# Reshaping a helical minibinder for a PAS domain protein

The target, a PAS domain-containing protein from Alphaproteobacteria: MSDSSSFVSDFSTGDFTSPLQVEFYNYLQKIKGERSMASRSDINPADIVKILPMIIIFDKVDNDYVVRLMGTRCADILGELTGVKLNSTAPGQEAIERFDWCVNNKKPYYHIKPLDKFNKKHLNSSAIVMPLSDNDNDVNKIILAHHFY

The starting 64-residue minibinder: MSRREAREELGEEFLRRFERIKRGRYRDDVGALRDIADYLQFYADDDDDPEWRREYDEVKRALA

Here is the predicted structure of the unmutated complex.
């Protein structure tokens, strides 16, 4: 982990930098019910319209993660990354370690990091990152909601 | 109203906004087109409806 980033596995929603992240997290917890993880098919975009610009979904493919879909606000800040493999870049290598933790533990985490390299301004990114599973056992996707501030 | 019917109704509203943009009624309405793209992306990914896939592809092209 870089010394300016924060990874939190025992977060509360009070730690979130955005009320939309709280709404997103609570929505995912609601739709999963008693299961450990929600499925991609449980997610109805009509229920989370305001959050959609900040969402990224990744497919877990072999020992890598591929951007499956990406909200337009994320694309503005990070660039259009649909179809990009995380292992193809050094910053992606650091994200893979956190994603591997999420997959192995089947639990969400909260992460904050500065985005100095993207525009050389004081811009930060936070993300609530959650695993998805079609069978409540094998993680097949990761979903996150960013906040840029 | 069923959950599926509610999803279809909201999708219809976004599709009607896109149709208005396509006809030029909301010139320079990039914001509305972005909202439509963000919404349709999930539909095109999740649903087996080829109309949603065609509409999403068109929206992506218009935003490029």
């Amino acid at each position: 982990m870089s010394d300016s980033s924060s990874f939190v596995s025992d977060f509360s929603t009070g730690d979130f930098t955005s009320p939309l992240q709280v709404e997103f997290y609570n929505y995912l917890q609601k739709i999963k019910g008693e299961r450990s993880m929600a499925s991609r098919s449980d997610i109805n975009p009509a229920d989370i319209v305001k959050i959609l610009p900040m969402i990224i979904i990744f497919d877990k493919v072999d020992n890598d993660y591929v951007v499956r879909l990406m909200g337009t606000r994320c694309a503005d800040i990070l660039g259009e990354l649909t179809g990009v493999k995380l292992n193809s870049t050094a910053p992606g290598q650091e994200a893979i370690e956190r994603f591997d933790w999420c997959v192995n533990n089947k639990k969400p985490y909260y992460h904050i990091k500065p985005l100095d390299k993207f525009n050389k301004k004081h811009l930060n990114s936070s993300a609530i990152v959650m695993p998805l599973s079609d069978n409540d056992n094998d993680v097949n996707k990761i979903i996150l909601a960013h906040h840029f501030y | 109203m069923s959950r599926r019917e509610a999803r279809e109704e909201l999708g219809e509203e976004f599709l009607r906004r896109f149709e208005r943009i396509k006809r030029g009624r909301y010139r320079d309405d990039v914001g509305a087109l972005r909202d439509i793209a963000d919404y349709l992306q999930f539909y095109a990914d999740d649903d087996d409806d080829p109309e949603w896939r065609r509409e999403y592809d068109e929206v992506k092209r218009a935003l490029a």

The site combined a largely hydrophobic patch (target P45, A46, V49, L52, P53, I55, I57 and L69) with polar residues such as R40, D47, R68, T72 and D76. The binder's second helix supplied most of the contacts, with help from its first. Every structure and binding effect here was computed, not measured.

Each candidate was built on the baseline, the best design up to that point. Residues belong to the binder unless marked as the target's.

## Candidate 1

R3→K and A6→R replaced first-helix residues with no steady target contact. F42→W enlarged a second-helix ring nestled among target R40, I43, P45, L52, I55, I57 and L69.

Computed binding went up, and this became the baseline. K3 hydrogen-bonded to target D42 and N44, R6 formed a salt bridge with target D47, and W42 kept the same neighbors. D46 also paired with target R40. Added polar contacts and a fuller pocket could both have helped.

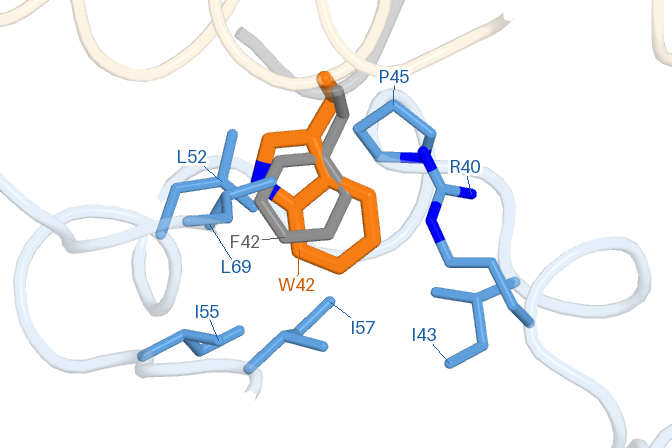
F42→W among target R40, I43, P45, L52, I55, I57 and L69, with the old side chain gray, the new one orange and target residues blue. Dashes in these pictures mark polar contacts in a single prediction; the discussion ignores those that don't recur across predictions.

## Candidate 2

D35→A removed a second-helix charge that had no lasting target contact.

Computed binding stayed about level, leaving the baseline unchanged. Alanine found no partner either, which probably explains the indifference.

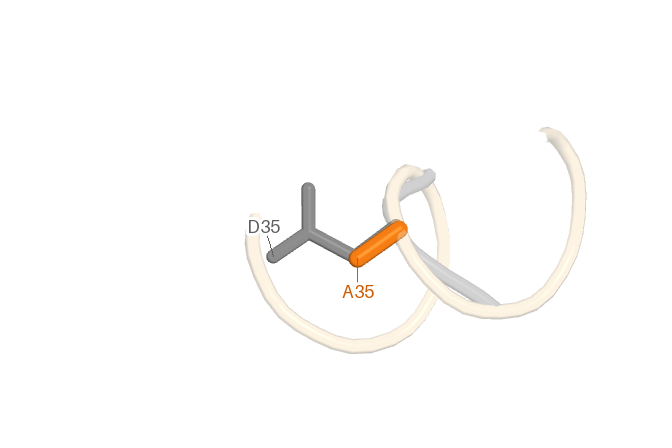
D35→A, with no target residue close enough to draw.

## Candidate 3

D38→S shortened a second-helix residue that lay against target L52, P53 and T72, hydrogen-bonding to the threonine's side chain and backbone.

The calculation strongly disfavored it, and it was dropped. No reliable bound arrangement emerged, suggesting that the aspartate helped anchor the helix.

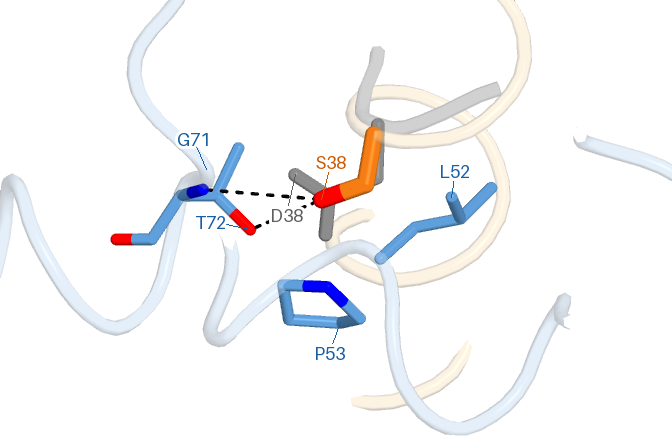
D38→S beside target L52, P53, G71 and T72.

## Candidate 4

R6→W, R34→L and Y39→L came together. R6 had paired with target D47; on the second helix, R34 had paired with target D76, and Y39 had covered target P45, A46, V49 and L52.

The candidate was inferior by the score and was set aside. Both salt bridges vanished, as did one between K60 and target E80, and L39 reached only target P45 and L52. Lost charge pairing and thinner packing were both plausible causes.

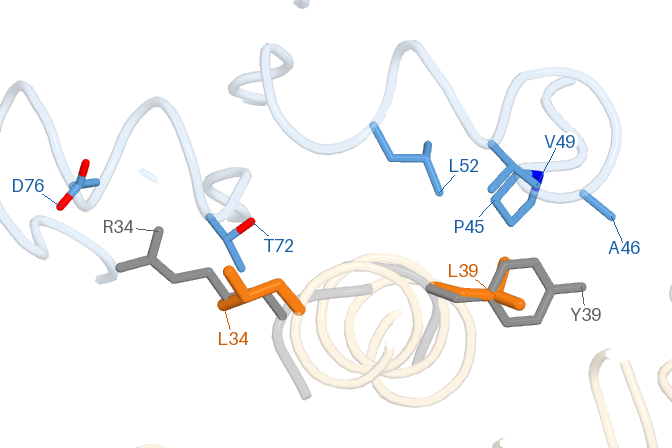
Y39→L and R34→L near target P45, A46, V49, L52, T72 and D76.

## Candidate 5

Y43→V trimmed a second-helix ring that only grazed target P45.

Computed binding fell sharply, so the baseline stood. The model could not place the binder with confidence, an effect hard to explain from so marginal a contact.

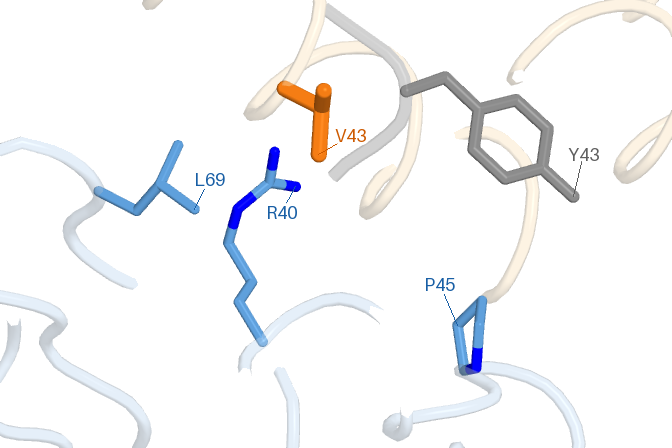
Y43→V near target R40, P45 and L69.

## Candidate 6

D35→A was combined with E51→R and D57→R on the third helix. None of these acidic residues had steadily touched the target.

The trio was predicted to boost binding and became the baseline. The new residues made no steady contacts either. Since D35→A alone had been neutral, the arginines probably mattered, perhaps through overall charge or the binder's own fold.

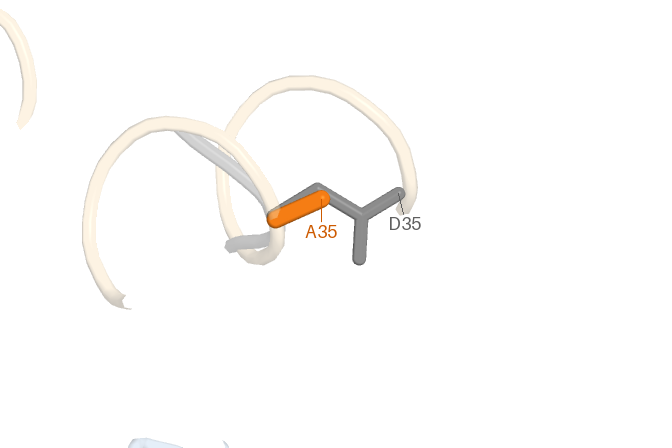
D35→A, with no target residue within drawing range.

## Candidate 7

L10→I altered a first-helix contact with target A46. R34→S removed the partner of target D76, and Y39→G removed the ring over target P45, A46, V49 and L52.

Computed binding went down, and none was kept. I10 still met target A46, but the salt bridge was gone, G39 merely brushed target L52, and K3 let go of target N44. Glycine probably left the hydrophobic patch uncovered and may have loosened the helix.

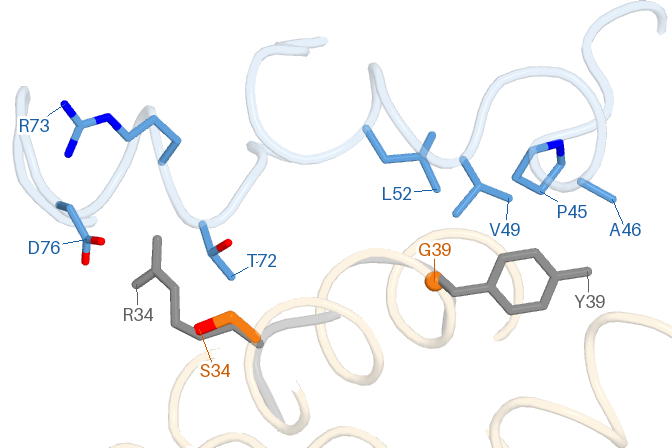
Y39→G and R34→S near target P45, A46, V49, L52, T72, R73 and D76.

## Candidate 8

Y43→V returned, now alongside A35, R51 and R57. Here the tyrosine rested against target P45.

This design was far superior by the score and became the baseline. V43 had no steady target contact, R7 settled against target P45, and W42 lost its backbone hydrogen bond to target R40. The smaller residue may have made room for R7, though that does not explain the reversal from candidate 5. The effect evidently depended on the surrounding sequence.

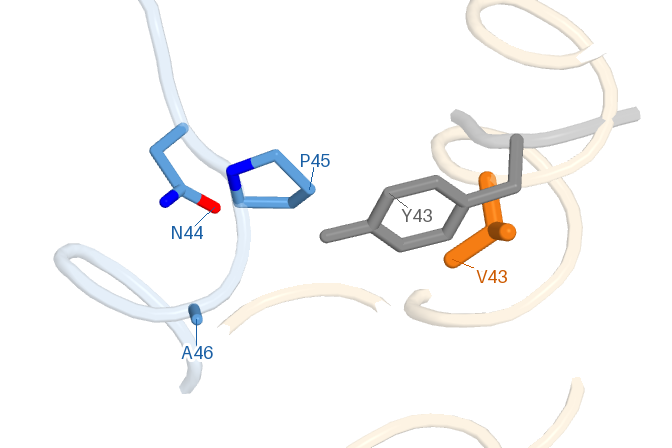
Y43→V near target N44, P45 and A46.

## Candidate 9

E19→R reversed a first-helix charge with no steady target partner.

The calculation showed no real preference, and the baseline stayed. R19 also remained unpaired, so extra positive charge was apparently not useful everywhere.

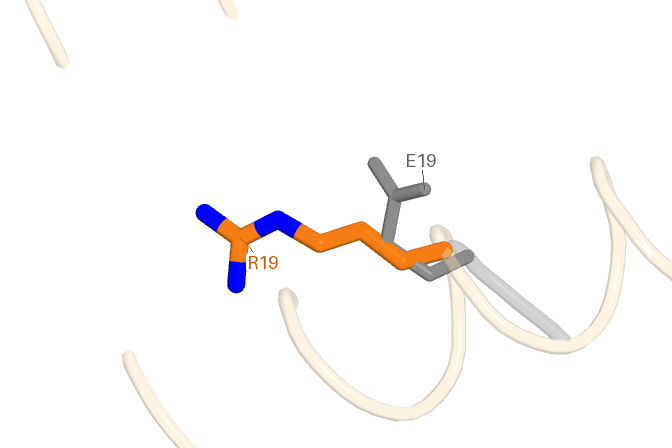
E19→R, with no target residue nearby to draw.

## Candidate 10

G24→A in a loop and L40→F in the second helix changed residues outside the interface. D38→S changed the hydrogen-bonding partner of target T72.

The set was predicted to diminish binding greatly and was discarded. S38 kept the hydrogen bonds but no longer packed against target T72, while Y39 lost target V49 and W42 lost target R40. The binder seemed to have shifted, though no single replacement could be blamed.

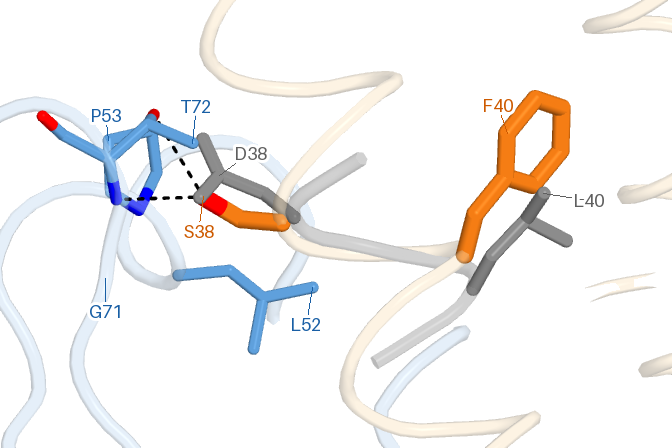
D38→S and L40→F, with target L52, P53, G71 and T72.

## Candidate 11

R7→Q replaced a residue lying on target P45, E19→R one without contacts, and D38→S the aspartate at target T72.

Computed binding declined, and the baseline held. Q7 still met target P45 and S38 kept the hydrogen bonds, but Q41 lost its bond to the backbone of target M70. A slightly displaced second helix might have been responsible.

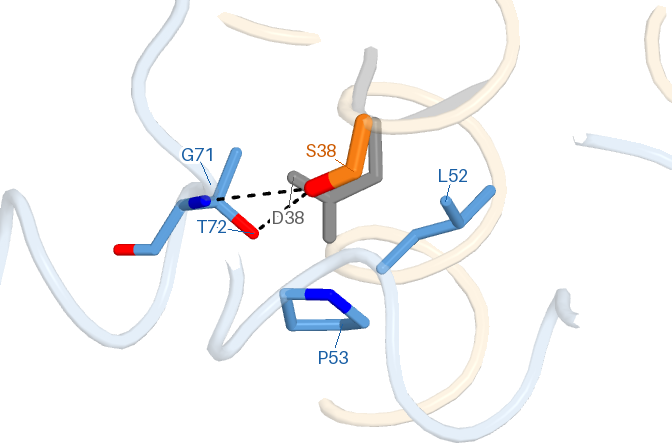
D38→S facing target L52, P53, G71 and T72.

## Candidate 12

D38→S was tried alone on the current baseline, where the aspartate met target L52, P53 and T72.

It was far inferior by the score and was not adopted. Serine preserved the hydrogen bonds to target T72 but not the packing. R34 gained target P53, while Y39 lost target V49 and Q41 lost its bond to target M70. Hydrogen bonding alone apparently fell short, with aspartate's size or charge also needed to seat the helix.

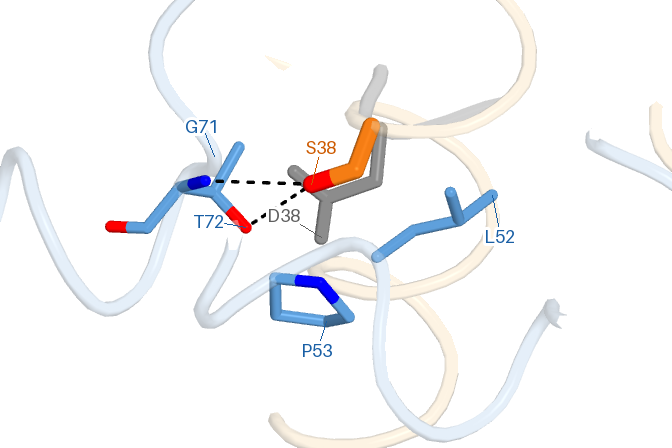
D38→S with target L52, P53, G71 and T72.

## Candidate 13

F14→L changed a first-helix ring that skimmed target V49. It came with D38→S at target T72 and L40→F outside the interface.

The calculation disfavored the combination, so it was left behind. L14 and F40 had no steady target contact, and S38 again lost packing on target T72. R34 ended up near target R73, where like charges may have repelled.

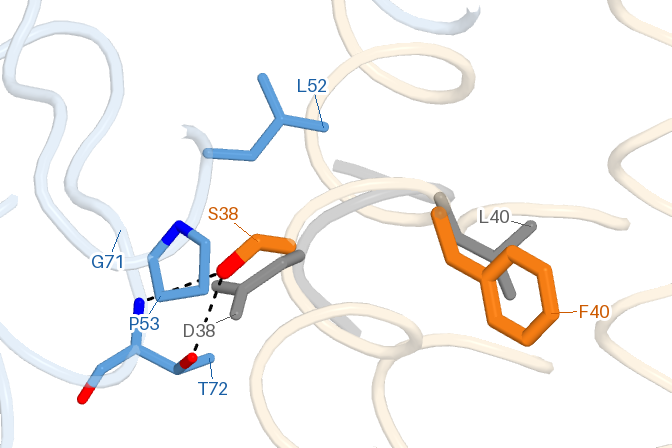
D38→S and L40→F, shown with target L52, P53, G71 and T72.

## Candidate 14

E12→R in the first helix, G24→A in the loop and W52→Y in the third helix all replaced residues without steady target contacts.

Computed binding dropped steeply, and the baseline remained. The new residues stayed clear of the target, yet W42 traded target R40 and I55 for I48. A change in the binder's fold may have carried through to the pocket.

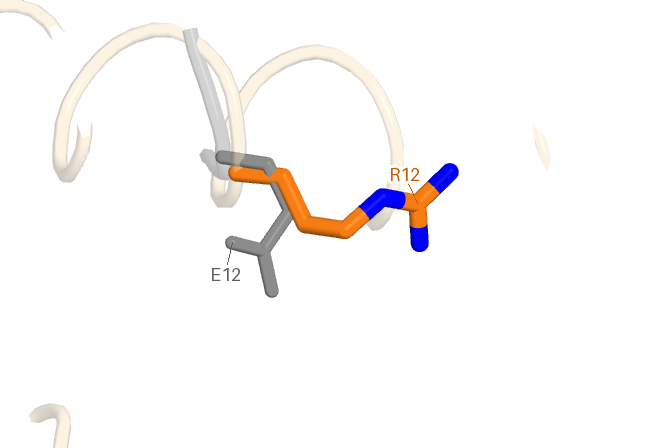
E12→R, with no target residue close enough to show.

## Candidate 15

D38→L, Y39→F and D46→E changed the second-helix residues facing target T72, the patch around target P45, and target R40, respectively.

The candidate was heavily disfavored by the calculation and was dropped. It yielded no trustworthy complex. Leucine's side chain cannot hydrogen-bond to target T72, making it a likely but unproven cause.

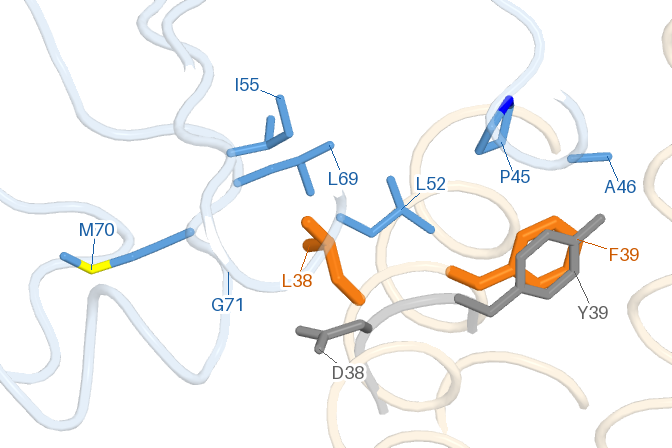
D38→L and Y39→F near target P45, A46, L52, I55, L69, M70 and G71.

## Candidate 16

G24→A alone added a methyl group to a loop residue with no steady target contact.

It was predicted to diminish binding severely and was not kept. A24 stayed off the target, but W42 again exchanged target R40 for I48. Glycine permits backbone angles that strain alanine, so the loop may have needed it to position the helices. This could also account for much of the loss in candidates 10 and 14.

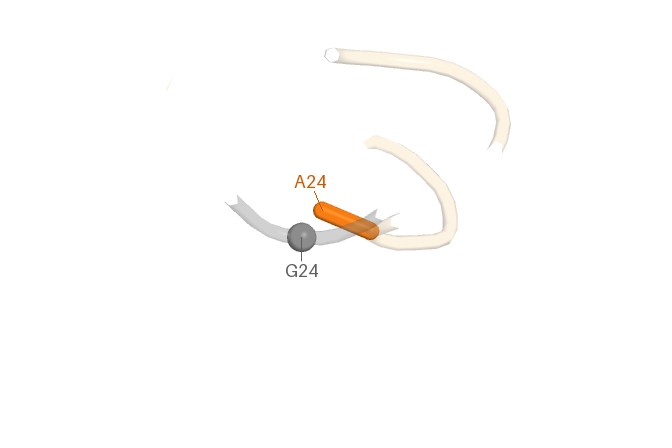
G24→A, with no target residue near enough to draw.

## Candidate 17

L10→I changed the contact with target A46, and D38→Y the one with target T72. Q41→I replaced a second-helix residue that touched target L69 and hydrogen-bonded to the backbone of target M70.

Computed binding went far down, leaving the baseline in place. Y38 left target T72 and spread across target L52, I55, L69, M70 and G71, while I41 lost the hydrogen bond and R6 its salt bridge. The broader packing apparently did not compensate for the missing polar contacts.

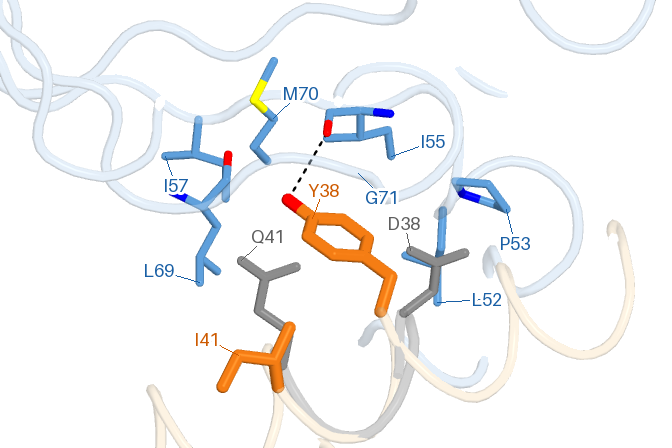
D38→Y and Q41→I among target L52, P53, I55, I57, L69, M70 and G71.

## Candidate 18

L10→F enlarged the residue on target A46, and D38→E lengthened the one at target T72. D45→N neutralized the second-helix partner of target R40 and R68.

The design was much inferior by the score and was discarded. With no dependable binding position, the cause was uncertain; crowding and lost salt bridges were both possible.

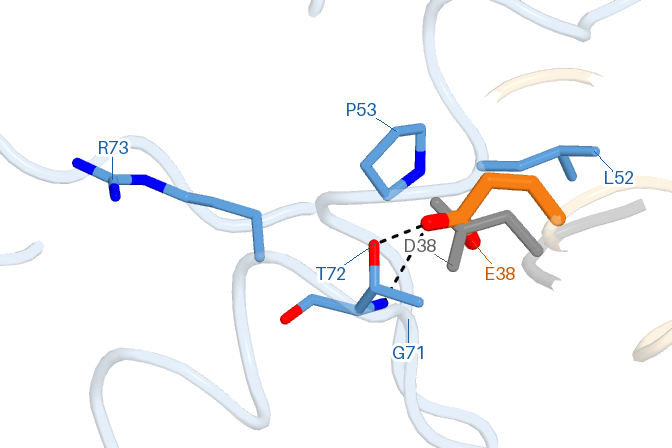
D38→E beside target L52, P53, G71, T72 and R73.

## Candidate 19

R7→A and L10→K replaced the residues on target P45 and A46. P50→A altered a third-helix residue without steady target contact.

The calculation strongly disfavored these replacements, and the baseline stayed. K10 formed a salt bridge with target D47, but R6 lost its own, and A7 only brushed target N44 and A46. The new pairing seemed merely to displace an existing one while packing was lost.

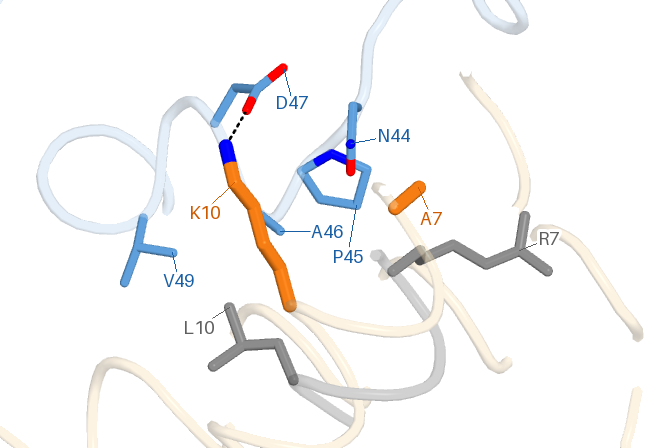
L10→K and R7→A near target N44, P45, A46, D47 and V49.

## What the predictions favor

Candidate 8 was the best overall, with a confidently modelled interface and computed binding far above the start. It carried R3→K, A6→R, D35→A, F42→W, Y43→V, E51→R and D57→R.

The final sequence: MSKRERREELGEEFLRRFERIKRGRYRDDVGALRAIADYLQWVADDDDDPRWRREYREVKRALA

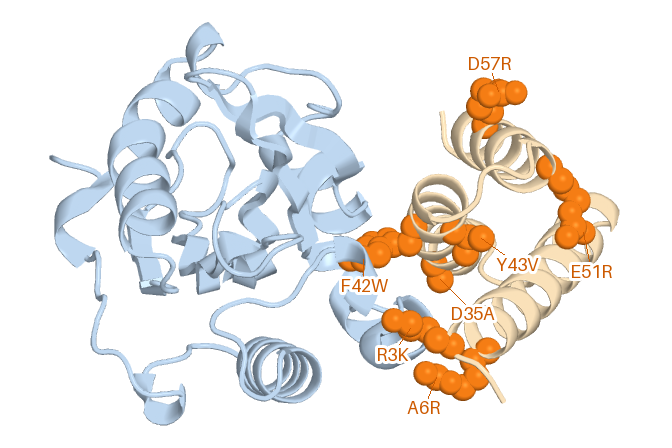
The final complex, with the target pale blue, the binder pale orange and side chains that differ from the start as orange spheres.

The predictions favor a second helix that sets aromatic side chains into the hydrophobic patch: W42 among target I43, L52, I55, I57 and L69, and Y39 across target P45, A46, V49 and L52. Beside them, they favor aspartate at 38 for target T72 and glutamine at 41 for the backbone of target M70.

Around that core, the best model used complementary charges: R6 for target D47, R34 for target D76, K60 for target E80, and D45 and D46 for target R40, with D45 also reaching target R68. On the first helix, K3, R7 and L10 covered target N44, P45 and A46. Most of these roles were never tested singly.

The clearest things to avoid are serine at 38 and alanine in place of the loop's G24. Designs that shrank Y39 while removing R34 also fared poorly. Valine at 43 was favored, but only once A35, R51 and R57 were present.